# Designing a minibinder for 4a-hydroxytetrahydrobiopterin dehydratase

The target is 4a-hydroxytetrahydrobiopterin dehydratase from Blepharisma stoltei, possibly a single domain of it.

Target sequence: MQINQYGLSIIKMLRKFASQVSLNQLKELKSLLPSWSVSHDSSELRKTFYFNNSQEAWDFVETVGKIAAKNQCPPAWSLSHNSVAIKFPPESKQELTNGQVWLASFMDKAGAHIKQDESMAD

Starting 67-residue minibinder: MKYDVFVSIKKSKNYWKPVAILELSEKKLKELIKKLKEEKAPVWLLVFKEGSNKYIELEFYNLEEFI

Predicted structure:
Amino acid sequence: MQINQYGLSIIKMLRKFASQVSLNQLKELKSLLPSWSVSHDSSELRKTFYFNNSQEAWDFVETVGKIAAKNQCPPAWSLSHNSVAIKFPPESKQELTNGQVWLASFMDKAGAHIKQDESMAD
Amino acid sequence: MKYDVFVSIKKSKNYWKPVAILELSEKKLKELIKKLKEEKAPVWLLVFKEGSNKYIELEFYNLEEFI
């Protein structure tokens, strides 16, 4: 996935602030997503998130769903009680994209923090 | 203090393209936000503060409406 003329201007600006973040997430797949299962041909990502209760699972789906809709990057997913199973790409014959890897990394952040009970009012 | 910053840019009316994940100090994050505000850049940031389960959502294209 390449950023053309307009995106290149924004990417150049971002490099002034962060030199340690790769712009090609597929190249750094194992580093970004160590807890995800990667298919042998590196074409598919899977992870099941386990939560303490169903409310946390619902909070995760709501948070991620909003982001996925704006990115137009929906996973294949299923919710079962306290767990959410995720698969990228959502269709088996599609290629894995940088946007899907980006969203998977977001899911790791959202999932980890939701499980810490920091949803309680501070 | 470190922040994980998920960056998307607006490509069309209904599409924000994810383009970068940044790890920034607080100082670098503030500098980035200042620059994005000055340019009214069509950028959407999702910012996770280290140790927090909540994120801050920032959209500079519509910043005046957000404030």

The site is mostly helical, including target residues Y6 to F17, T63 to N71 and G99 to M120, with a short strand at S19 to S22. Every structure and every gain, loss or tie here is computed, not measured. Swaps always refer to the binder, and the baseline is the best design so far.

## 1. L22W/W44H/N53I

Q: Binder L22 rests on target A18 and V21, W44 covers target I67 and K70, and N53 grazes target H113 and E118. Is L22W/W44H/N53I an upgrade over the starting baseline?

A: No, it's a large predicted downgrade. W22 adds target L14 and I53 reaches target Q116, but H44 only brushes K70. Binder I9 and L32 also lose packing, perhaps because the bulky tryptophan shifts the fit.

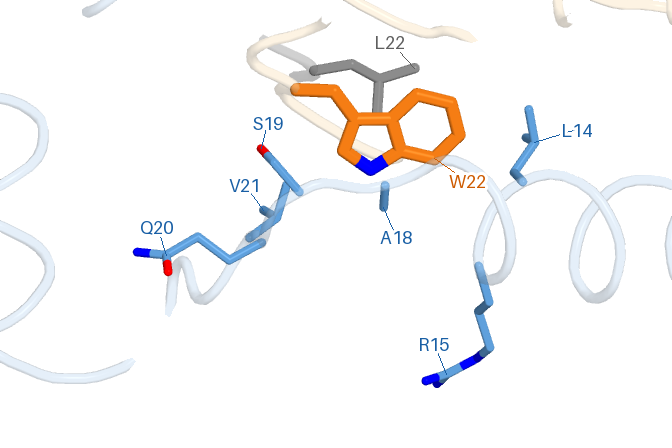
L22W, old side chain gray and new orange, beside target L14, A18 and V21 in blue. Each close-up shows one of several predicted models, with close polar atoms joined by dashes; the description keeps to bonds found in a majority of the models.

## 2. K28Y/W44Q

Q: Binder K28 leans on target F17, and W44 on target I67 and K70. How would K28Y/W44Q change engagement?

A: Predicted engagement is about unchanged, so the baseline stays. Y28 keeps F17, Q44 skims target K70 and N71, and binder E59 gains a salt bridge to K70. The large ring at 44 appears dispensable.

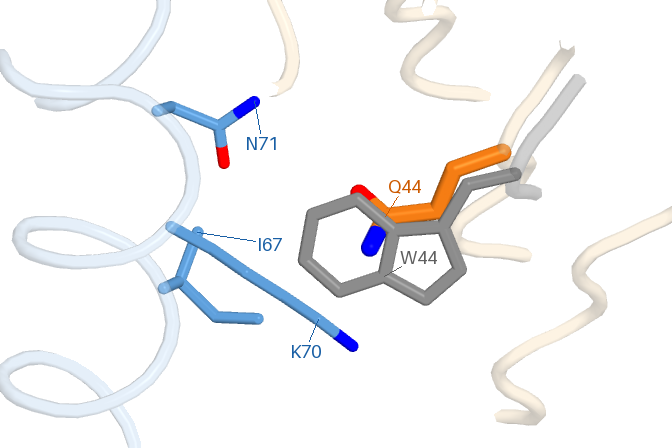
W44Q with target I67, K70 and N71.

## 3. F6H/I21Y/K54T

Q: Binder F6 nestles against target W102, S105, F106 and K109, I21 meets W102, and K54 has no steady partner. Is F6H/I21Y/K54T likely to make the binder stickier?

A: No, it is predicted to be far less sticky, with no reliable placement on the target. Polar histidine may suit this greasy patch poorly, or tyrosine may crowd W102.

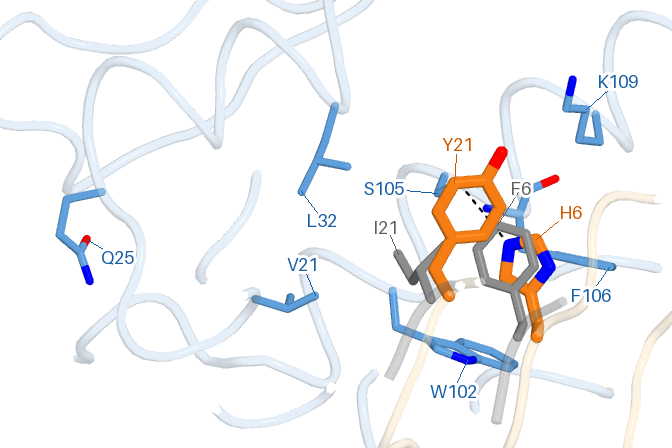
F6H and I21Y near target W102, S105, F106 and K109.

## 4. P18N/P42G

Q: Binder P18 sits against target N71, G99 and W102, and P42 against target Y6 and I10. Is P18N/P42G an upgrade?

A: No, it's a steep computed downgrade. N18 keeps N71 and W102 and hydrogen-bonds to the G99 backbone, while G42 trades its packing for a backbone hydrogen bond to Y6. Replacing rigid prolines with these flexible residues may loosen the binder.

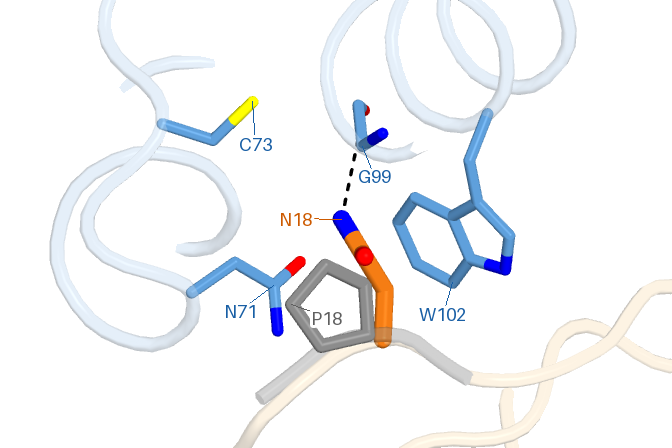
P18N among target N71, G99 and W102.

## 5. E31W/L46E/F48K

Q: Binder E31 touches target F17, L46 touches target I67 and F106, and F48 lies on target F106, K109, A110 and H113. How would E31W/L46E/F48K change engagement?

A: It sharply weakens predicted engagement, leaving the binding position uncertain. Burying charges beside F106 is a plausible cause, since they must give up their surrounding water.

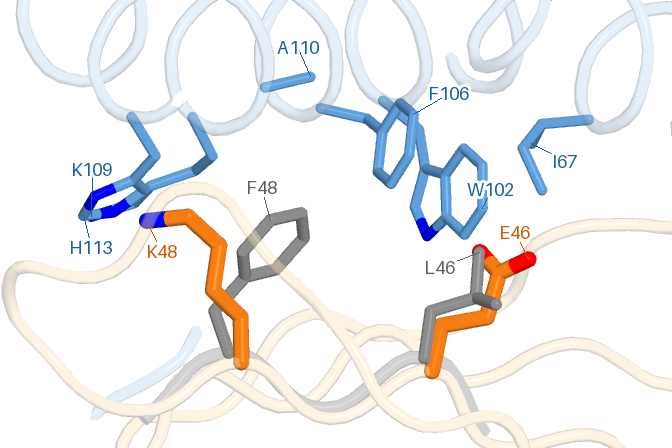
F48K and L46E laid onto the earlier design's pose, near target I67, F106, K109 and H113.

## 6. I9N/L24F/F48S

Q: Binder I9 meets target G7 and I10, L24 meets target F17 and A18, and F48 covers the target patch around F106. Is I9N/L24F/F48S likely to be stickier?

A: No, likely far less sticky, and no dependable complex emerges. Asparagine and serine probably cannot replace the lost nonpolar surface, though L24F may contribute.

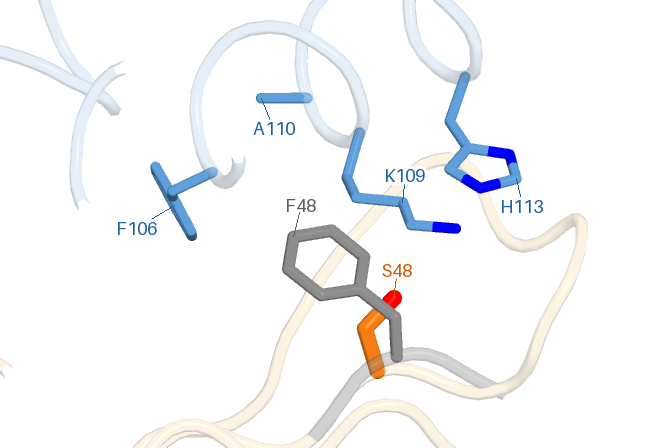
F48S laid onto the earlier design's pose, with target F106, K109, A110 and H113.

## 7. F6W/A20K/L24I

Q: Binder F6 occupies the target patch from W102 to K109, A20's backbone hydrogen-bonds to W102, and L24 touches target F17 and A18. Is F6W/A20K/L24I an upgrade?

A: No, it's a predicted downgrade. The old contacts survive, and W6 adds a hydrogen bond to the W102 backbone. K20 reaches target L14 but lies near positively charged target R15, so repulsion may outweigh the gains.

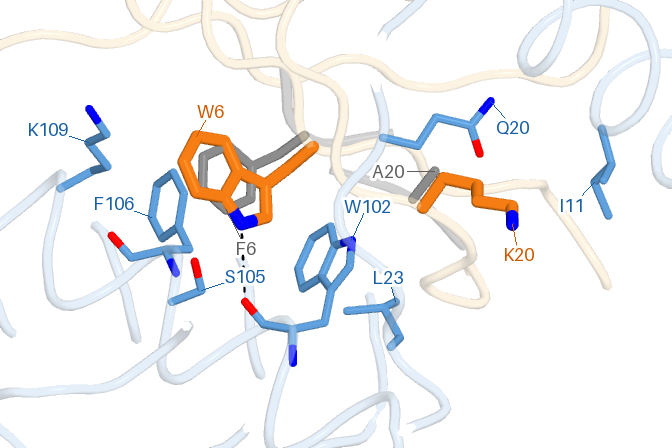
F6W and A20K with target I11, Q20, W102 and F106.

## 8. E23D/F48H/E57V

Q: Binder E23 grazes target A18 and Q20, F48 lies between target F106 and H113, and E57 forms salt bridges with target K66 and K70. How would E23D/F48H/E57V change engagement?

A: Modelled engagement falls steeply, with no trustworthy docking. Histidine keeps a ring at 48 but may be too polar, and valine cannot pair with lysine charges.

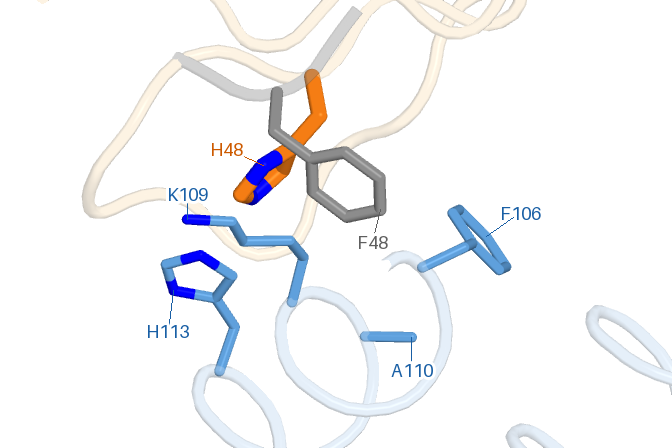
F48H beside target F106, K109, A110 and H113.

## 9. K11Q/L46N

Q: Binder K11 has no lasting partner, while L46 rests on target I67 and F106. Is K11Q/L46N likely to be stickier?

A: Yes, likely stickier, and this design becomes the baseline. Q11 reaches target I3, and N46 keeps F106 but releases I67. Binder Y55 moves from target T63 to H113, and binder K35 gains target F17. A neutral polar residue at 46 may let the sheet settle differently, though neither swap is tested alone.

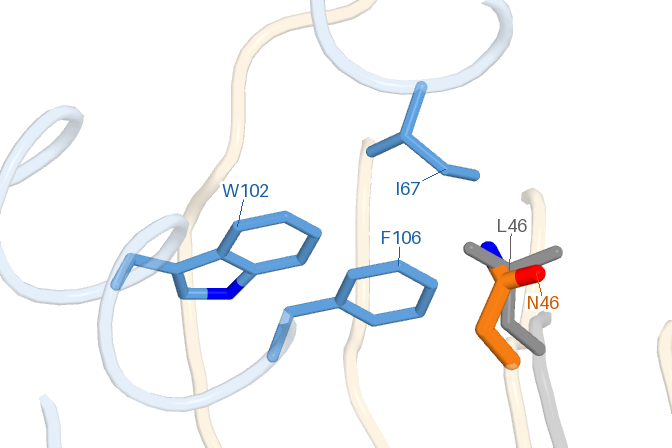
L46N with target I67, W102 and F106.

## 10. V7S/E39H/Y55D

Q: Binder V7 touches target L14, E39 brushes target M13, and Y55 now lies on target F106 and H113. Is V7S/E39H/Y55D an upgrade?

A: No, it's a major predicted downgrade. H39 finds target Y6, but S7 hardly reaches L14 and D55 has no stable contact. Uncovering nonpolar target surface probably costs more than H39 returns.

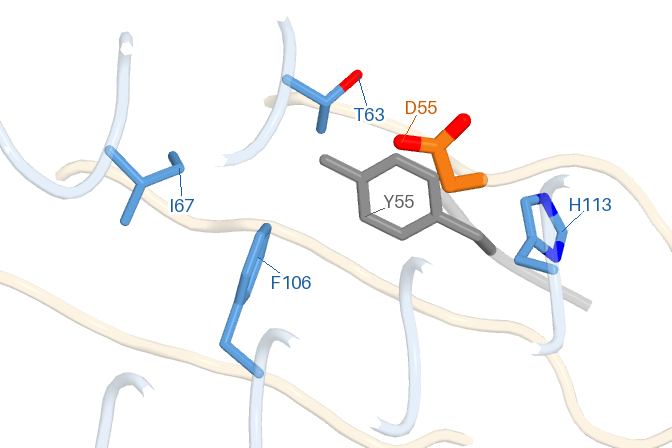
Y55D near target T63, I67, F106 and H113.

## 11. Q11K/P42K/W44M

Q: Binder Q11 contacts target I3, P42 contacts target Y6 and I10, and W44 covers target I67 and K70. How would Q11K/P42K/W44M change engagement?

A: It strengthens predicted engagement and becomes the baseline, retaining N46. The restored K11 only grazes I3, suggesting glutamine was not essential. K42 lies along Y6 and hydrogen-bonds to it through its backbone, while M44 keeps K70. Binder I9 gains Y6, and binder S52 and N53 gain backbone hydrogen bonds to target Q116. Long, flexible side chains may allow this fit.

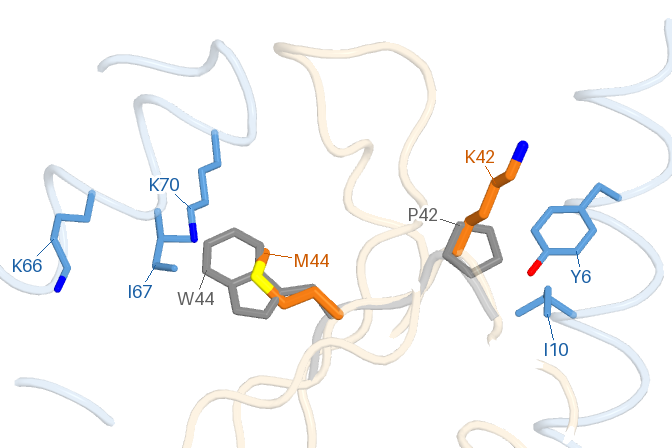
P42K and W44M with target Y6, I10, I67 and K70.

## 12. I21L/E23Q

Q: Binder I21 touches target L32 and W102 and pairs backbones with target S22, while E23 pairs with target S19 and Q20. Is I21L/E23Q likely to be stickier?

A: No, likely much less sticky, with no convincing placement. The contacts do not readily explain this for such mild swaps, though leucine favors strands less than isoleucine and might disturb the pairing.

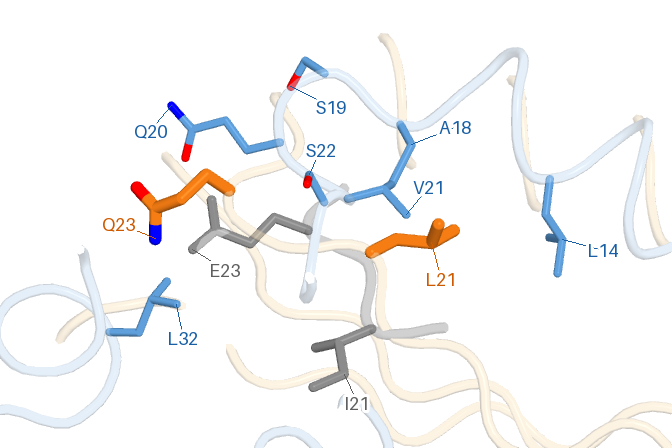
I21L and E23Q along target S19, Q20, V21 and S22.

## 13. F6L/P18R/Y55G

Q: Binder F6 and P18 both meet target W102, P18 also touches target N71, and Y55 covers target F106 and H113. Is F6L/P18R/Y55G an upgrade?

A: No, it's a severe predicted downgrade, and the pose becomes uncertain. Aromatic cover is removed, and arginine may be too large for proline's niche.

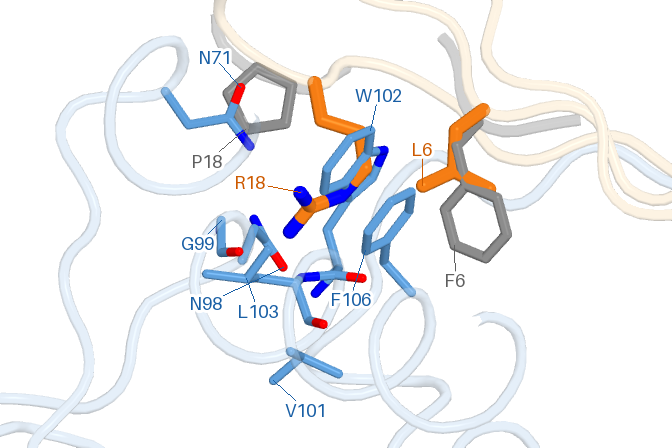
P18R and F6L laid onto the earlier design's pose, near target N71, W102 and F106.

## 14. F6K/L32F/N53E

Q: Binder F6 sits beside target W102, F106 and K109, binder L32 meets target L14 and F17, and N53 hydrogen-bonds to target H113, Q116 and D117. How would F6K/L32F/N53E change engagement?

A: Computed engagement weakens greatly, without a credible bound arrangement. Like charges could be responsible, with K6 near K109 and E53 near D117.

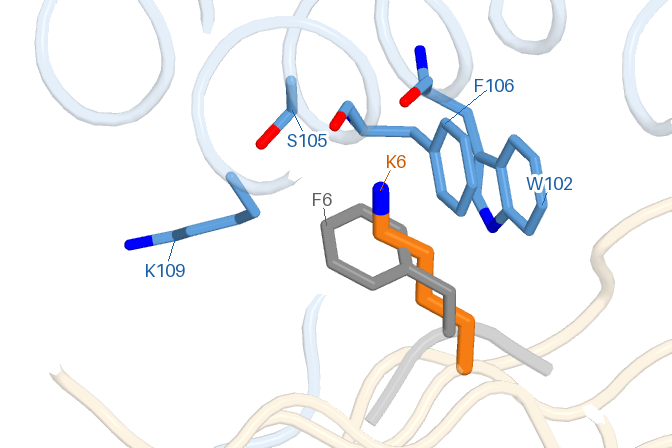
F6K with target W102, S105, F106 and K109.

## 15. D4S/K35I/F48E

Q: Binder D4 forms a salt bridge with target K109, K35 rests on target M13 and F17, and F48 spans target F106 to H113. Is D4S/K35I/F48E likely to be stickier?

A: No, likely far less sticky, and its position is unresolved. Serine cannot keep the salt bridge, and glutamate probably suits the nonpolar F106 and A110 poorly.

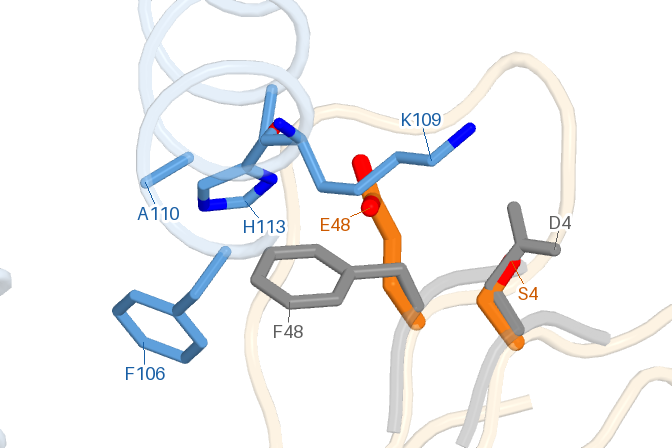
F48E and D4S laid onto the earlier design's pose, near target F106, K109, A110 and H113.

## 16. D4W/L24M/E57W

Q: Binder D4 and E57 form salt bridges with target K109 and K70 respectively, and L24 touches target F17 and A18. Is D4W/L24M/E57W an upgrade?

A: No, it's a predicted sideways move, so the baseline stays. W4 lies on K109, M24 keeps leucine's partners, and W57 spreads across target K66, I67 and K70. Packing against the lysines' hydrocarbon stems may offset the lost salt bridges and lost hydrogen bonds to target Q116 and D117.

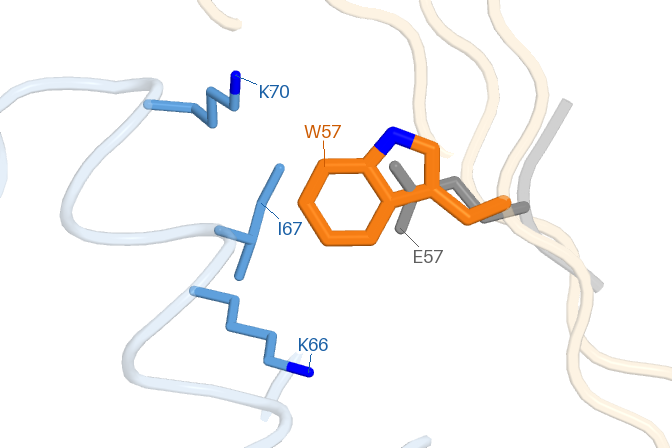
E57W with target K66, I67 and K70.

## What this target wants

Design 11 is the best overall. It differs from the start by P42K/W44M/L46N and is predicted to bind far better, with a confidently modelled interface.

Final sequence: MKYDVFVSIKKSKNYWKPVAILELSEKKLKELIKKLKEEKAKVMLNVFKEGSNKYIELEFYNLEEFI

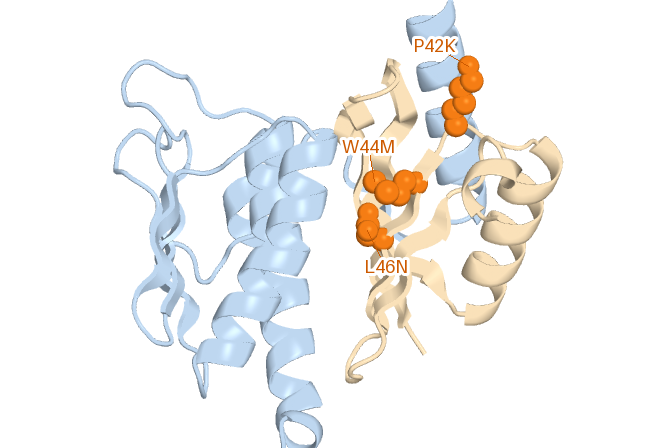
The final complex, with the target pale blue, the binder pale orange and side chains that differ from the start as orange spheres.

The predictions favor aromatic cover around target W102, F106 and H113, supplied by binder F6, F48 and Y55. They favor keeping binder P18 and I21 against W102, strand pairing through binder I21 and E23, and nonpolar binder V7, I9, L22, L24 and L32 along the target surface from Y6 to V21.

There is more freedom elsewhere on the binder. Lysine at 42, methionine at 44 and neutral asparagine at 46 appear in the best design, and positions 4 and 57 accept either acids or tryptophans against the target's lysines.

The predictions argue against polar or charged replacements for the central aromatic rings, and against like charges near target R15, K109 or D117. Because every design combines swaps, these preferences for individual positions remain inferences.